Mutating a minibinder against a nucleotidyltransferase domain-containing protein

The target is a nucleotidyltransferase domain-containing protein from Desulfuromonadia.

Target sequence: MLDPKKDQQTQEYVKCVTARISRVLATYPVIAAVYLLGSAAAGSMRDDSDIDIALLPADEQPISLQSRLEMAALLQAELHRVVDIGVITTKNLIYASEAIFKGRRIITVHKDYTEAMEARLLGCYLIFRQDRKVVEESYRAA

Starting binder: MSLREKFRKKVEEVRKILDELIASQEGDEERKRRIEESFSEFEELYREFLKIDPDQVERLYRLLIKALEMLYEHYSPYMTEEEREEYRRILE

Predicted starting complex, target first:
Amino acid sequence: MLDPKKDQQTQEYVKCVTARISRVLATYPVIAAVYLLGSAAAGSMRDDSDIDIALLPADEQPISLQSRLEMAALLQAELHRVVDIGVITTKNLIYASEAIFKGRRIITVHKDYTEAMEARLLGCYLIFRQDRKVVEESYRAA
Amino acid sequence: MSLREKFRKKVEEVRKILDELIASQEGDEERKRRIEESFSEFEELYREFLKIDPDQVERLYRLLIKALEMLYEHYSPYMTEEEREEYRRILE
């Protein structure tokens, strides 16, 4: 049974975290959207829990490891929490579906592009997933 | 009627159409399996939509409508004309 005070606390927490994440990531043009995952997205965040975010890239170029490491460090400094950064691609459809459907899209930089990519990823997930594990492993290694 | 309630009705109607489609695929067990799996995966996403916080409902609703459209686009060649007409009506 939902506790109304927890719902209000969740929304306030998400708003605060969103503002801090947006401040750090505003200078990264490679990002189309940001999703909050895990306990933070569900509103059951504990004081010292890790913060998991997923990034939707702004174009088909991958977000470099260097950029991800830099973003994680800046976010850890801002949030005072360990921050894990994942990247949504067509190569990790299970992760993509979790971010889109179990997560909370907290920042949208490129709305039309984000919606188009969410739909594309969803189509891949629903229709082509049974053969995707082999394909995903190939693209991930590349 | 709330978005969740309107969408629940759409999902129930689509399930009926897809069950009929699966039943009509005699001799093509691979196609039956693909239809069953695609819709089962859709239903898992639909169950998450039922639990999501209100501020995310409109976003996921639009995405799930697109998902039903994609299922239609992919599986409609195997439907009867009556099934296609009924499905299109649900999407409107």

Every structure and effect described here is a computed prediction, not a measurement.

1. Q: Binder S38 hydrogen-bonds to the backbone of target L126, while binder R59 bonds to target I100's backbone and salt-bridges target E118. Would S38L+R59N outcompete the starting design?

A: No, it is predicted to lose badly. No reliable binding arrangement emerges. Leucine lacks serine's hydroxyl and asparagine lacks arginine's reach and charge, so either could be responsible.

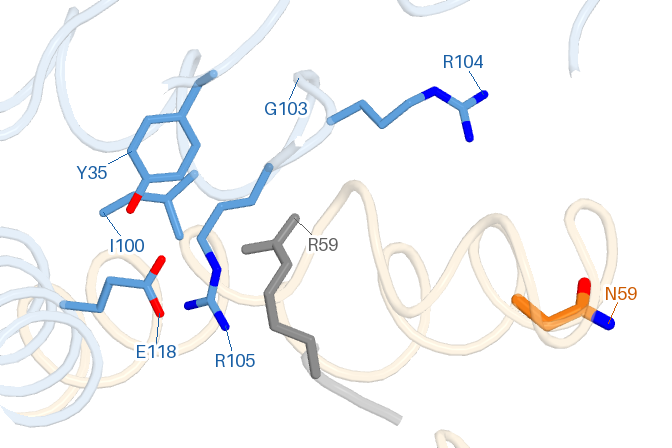
R59N overlaid on the earlier pose near target I100, R105 and E118, with the old side chain gray, the new orange and target residues blue. Throughout, dashed lines are the polar contacts of just the one model drawn; the text follows the consensus of the predictions, so the two can differ.

2. Q: On helix 2, binder R34 grazes target D131 and binder E41 salt-bridges target R129. Is R34M+E41K worth making?

A: Probably, yes: a gain in binding is predicted, and both mutations are kept. M34 has no lasting contact, but K41 lies against target Y125 and L126 and hydrogen-bonds to the Y125 and F128 backbones. Binder E37 takes over the salt bridge, so lysine likely adds bonds at little cost.

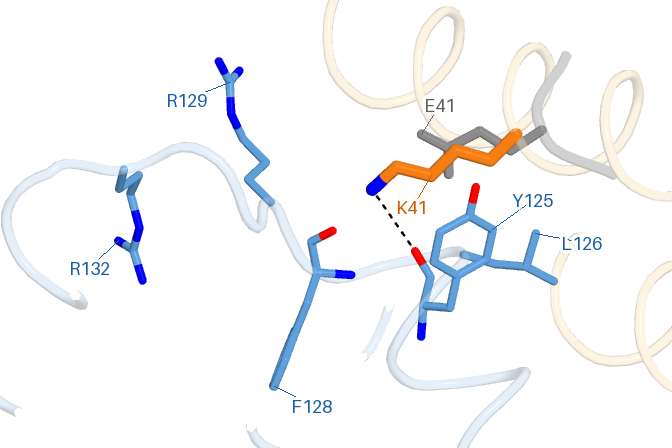
E41K beside target Y125, L126, F128 and R129.

3. Q: Further along helix 2, L45 touches target F101 and Y125, and binder E48 touches target F101 and K102. Where does L45S+E48D stand against the best design so far?

A: Far behind in predicted binding. S45 loses target Y125, and D48 salt-bridges target K102 but leaves F101. The charge pair apparently cannot replace packing against aromatic rings.

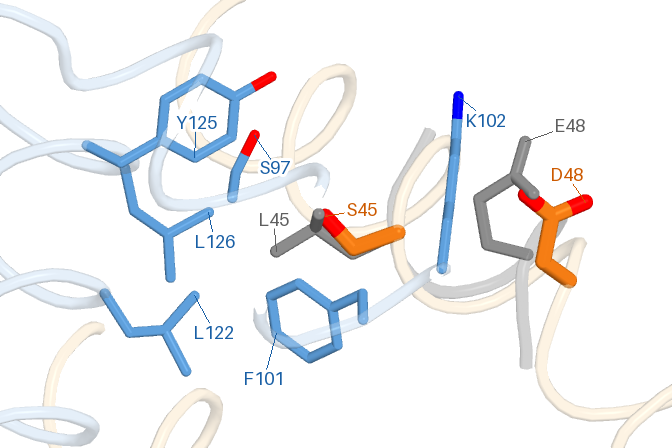
L45S+E48D near target F101, K102 and Y125.

4. Q: Binder L45 meets target F101 and Y125, and H74, on binder helix 3, meets target I127. Where does L45S+H74Y land?

A: Below the best design so far, as modelled. Y74 retains target I127 while S45 loses target Y125, suggesting that serine covers this hydrophobic patch less well.

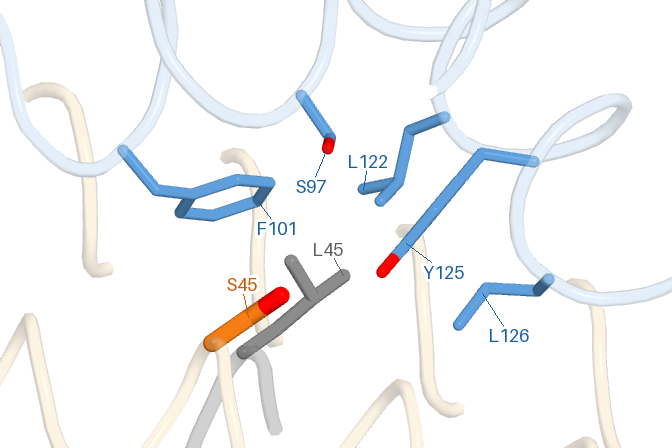
L45S facing target F101, L122 and Y125.

5. Q: Binder R31 has no stable target contact, and Q56, on helix 3, rests against target R104. Would R31K+Q56E outcompete the best design so far?

A: No, it is expected to lose by a wide margin. E56 only skims target R104 and R105, and binder D55 loses its salt bridge to R104. Another acid beside binder D53 and D55 may crowd too much negative charge together.

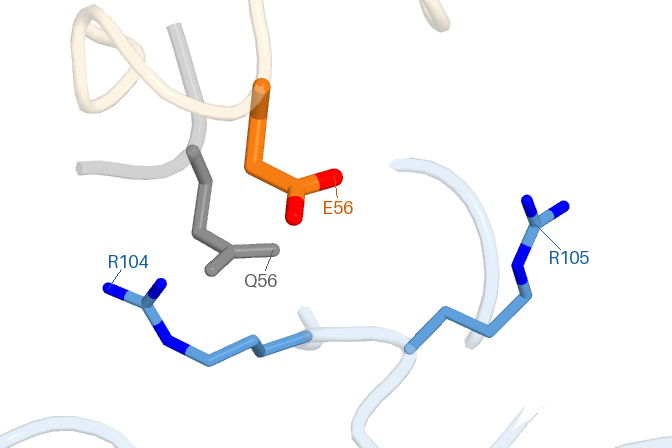
Q56E beside target R104 and R105.

6. Q: Binder L18, on helix 1, makes no regular target contact, while loop residue I52 brushes target F101 and G103. Is L18V+I52A worthwhile?

A: Probably, yes: binding is predicted to improve, and both mutations carry forward. Neither new residue holds a target contact, but binder L60 now reaches target I100. Smaller side chains may let helix 3 settle differently.

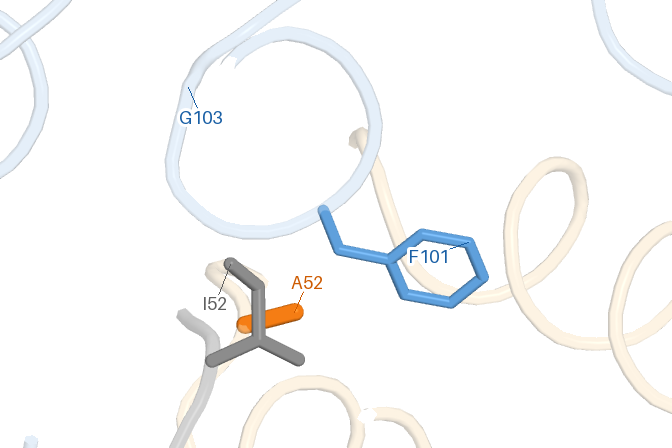
I52A near target F101 and G103.

7. Q: Binder E37 and E44 lightly touch target R129 and Y125, respectively, while binder E48 and L71 lean on target K102 and L126. Where does E37A+E44F+E48P+L71G stand?

A: Behind the best design so far, by prediction. F44 reaches target E136 and P48 keeps target K102, but A37 and G71 lose contact, and backbone bonds to target Y125 and L126 disappear. Proline and glycine may unsettle the helices.

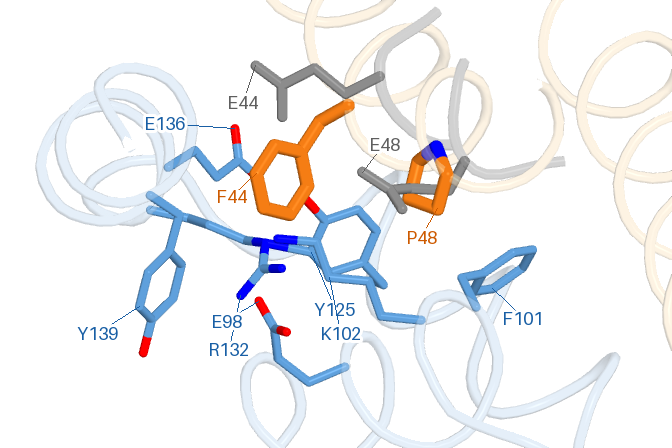
E44F+E48P with target K102, Y125 and E136.

8. Q: Binder L45 now contacts target F101, L122 and Y125, and binder H74 still meets target I127. Where does L45S+H74Y land in this background?

A: On par with the best design so far in predicted binding, and it is not adopted. S45 keeps only target F101, and Y74 keeps target I127. The contacts do not explain the difference from trial 4.

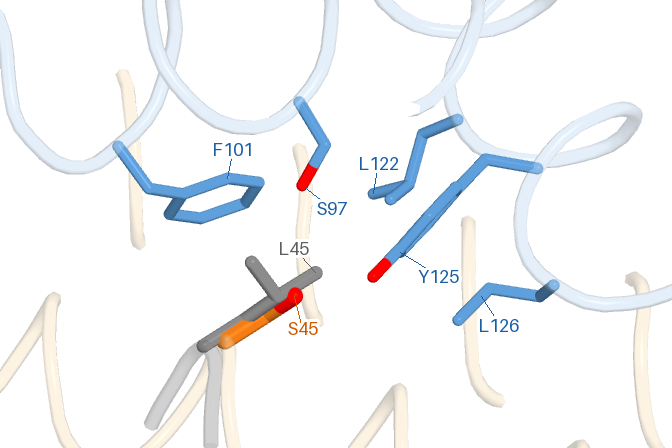
L45S among target F101, L122 and Y125.

9. Q: Binder loop residue D53 salt-bridges target R104, binder Q56 contacts target R104 and R105, binder A67 touches target L122, and terminal E92 has no steady partner. Would D53P+Q56E+A67G+E92Q outcompete the best design so far?

A: Yes, it is predicted to, and all four are kept. P53 and E56 sit against target R104, and E56 preserves a bond to target R105's backbone. G67 grazes target L122 and L126, and Q92 stays free. Removing D53's charge may make E56 acceptable, unlike in trial 5, though no mutation is isolated.

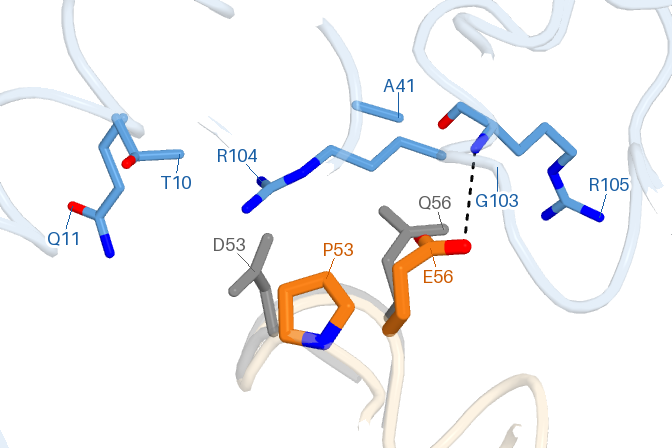
Q56E+D53P around target R104 and R105.

10. Q: Binder E44 skims target Y125, and binder L45 nestles against target F101 and Y125. Is E44M+L45M worth it?

A: Not for binding; no change is expected, and neither is kept. M44 remains peripheral, while M45 holds both rings and adds target S97. Methionine seems a fair hydrophobic substitute for leucine.

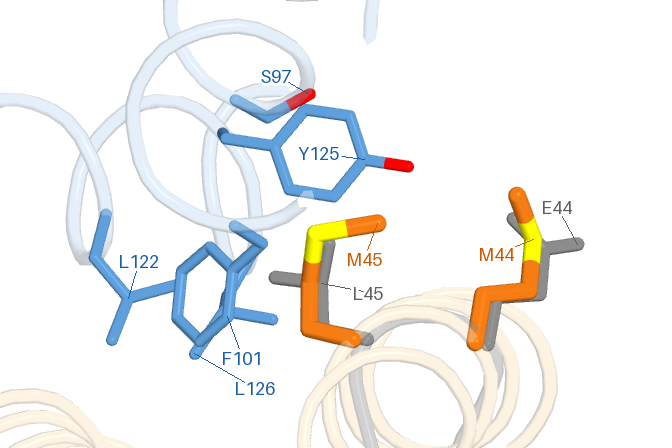
L45M+E44M near target S97, F101 and Y125.

11. Q: Binder K41 and R59 bond to the target backbone, P53 meets target R104, and binder L63 sits among target F101, E118, A119 and L122. Where does K41W+P53E+R59Y+L63R stand?

A: Far behind the best design so far, as computed, with no dependable pose. Lost hydrogen bonds and a charge in a largely hydrophobic site are both plausible causes.

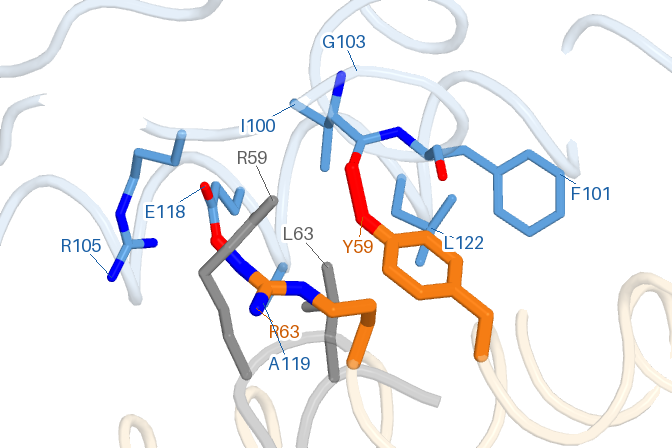
L63R+R59Y with target I100, F101, E118 and L122.

12. Q: On helix 3, R59 links target I100 and E118, and binder L60 covers target I100 and F101. Where does R59P+L60F land?

A: Far below the best design so far in predicted binding. The binder cannot be placed with confidence. Proline removes arginine's bonding groups and may distort the helix, while phenylalanine may be too bulky.

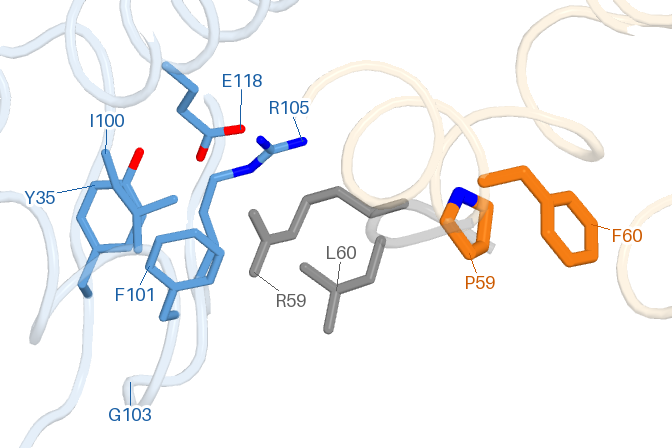
R59P+L60F near target I100, F101 and E118.

13. Q: Later in helix 3, M70 touches target L122 and G123, and binder H74 touches target I127. Would M70F+H74Y outcompete the best design so far?

A: Plausibly not; they are modelled as evenly matched, and the pair is dropped. F70 trades target L122 for I127, which Y74 also contacts. This edge appears to tolerate larger rings without rewarding them.

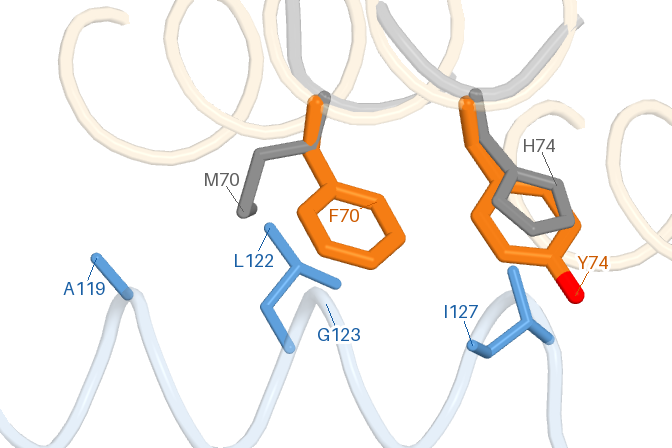
M70F+H74Y beside target L122, G123 and I127.

14. Q: Binder F42 brushes target L126, binder L45 and L63 share target F101, and binder D55 salt-bridges target R104. Is F42V+L45I+D55P+L63Q worth making?

A: Probably not; binding is predicted to fall sharply. The binder moves to another surface, including target L69, A73, Q76 and V82, and P55 has no stable contact. Losing a salt bridge and a central leucine may undermine the original fit.

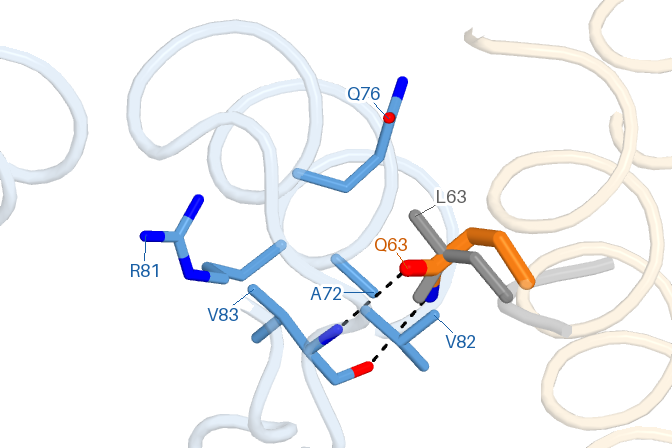
L63Q near target Q76, V82 and V83, with the old binder overlaid on the new pose.

15. Q: Binder S38 bonds to target L126, and on helix 3, L63 contacts target F101 and L122, K66 grazes target A119, and H74 meets target I127. Where does S38L+L63Y+K66G+H74F stand?

A: Far behind the best design so far, by prediction. No convincing complex forms. A missing hydroxyl at 38, crowding at 63 or a helix loosened by glycine could each contribute.

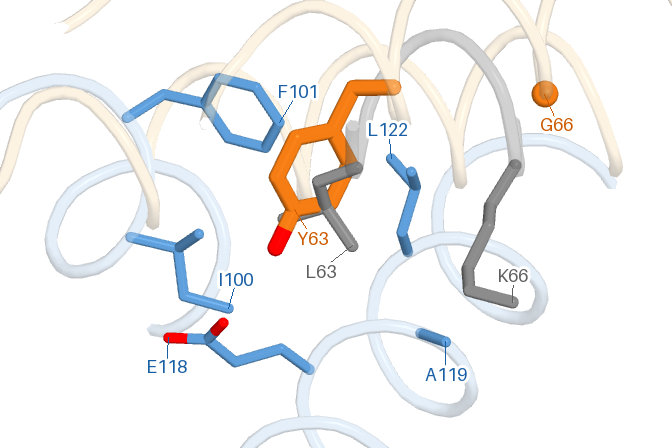
L63Y+K66G overlaid on the earlier pose near target F101, A119 and L122.

16. Q: Binder K41 bonds to the backbones of target Y125 and F128, and binder G67 just reaches target L122 and L126. Where does K41L+G67W land?

A: Far below the best design so far in computed binding. L41 still packs but cannot make those bonds. W67 presses on target L122 and L126, while binder L60, L71 and H74 lose contacts, suggesting that tryptophan props helix 3 away.

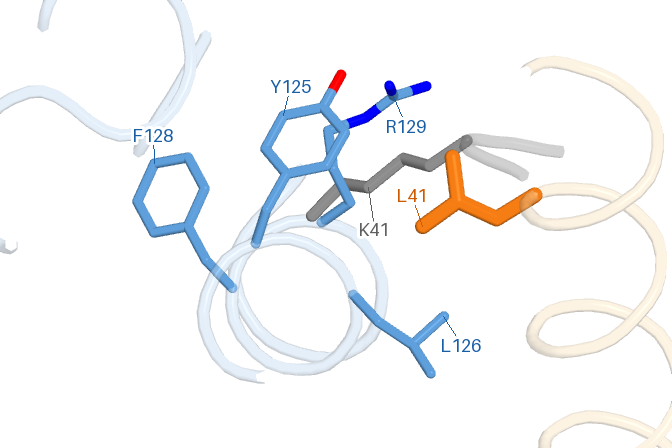
K41L beside target Y125, L126, F128 and R129.

The best design overall comes from trial 9. It carries L18V+R34M+E41K+I52A+D53P+Q56E+A67G+E92Q and is predicted to bind far better than the start.

Final binder: MSLREKFRKKVEEVRKIVDELIASQEGDEERKRMIEESFSKFEELYREFLKAPPDEVERLYRLLIKGLEMLYEHYSPYMTEEEREEYRRILQ

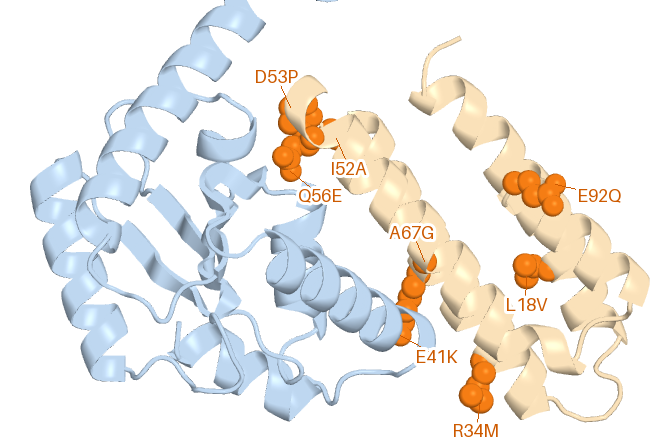
The final complex, with the target pale blue, the binder pale orange and side chains changed from the start as orange spheres.

The predictions favor a hydrophobic center on binder helices 2 and 3. L45, L60, L63 and L64 surround target F101, while binder M70, L71 and H74 follow the target helix from L122 to I127. Leucine is the supported choice at 60 and 63, and a small residue at 67. Position 45 accepts methionine, with serine tolerated in only one background, and 70 and 74 accept aromatic replacements.

Around that center, they favor hydrogen bonds to the target backbone from binder S38, K41 and R59, plus salt bridges from binder E37, D55 and R59 to target R129, R104 and E118, respectively. They disfavor combinations that remove those backbone bonds, put polar or bulky residues at 63, place tryptophan at 67, cluster acids at 53, 55 and 56, or put proline within the contacting helices. Because every trial combines mutations, each single-position preference remains an inference.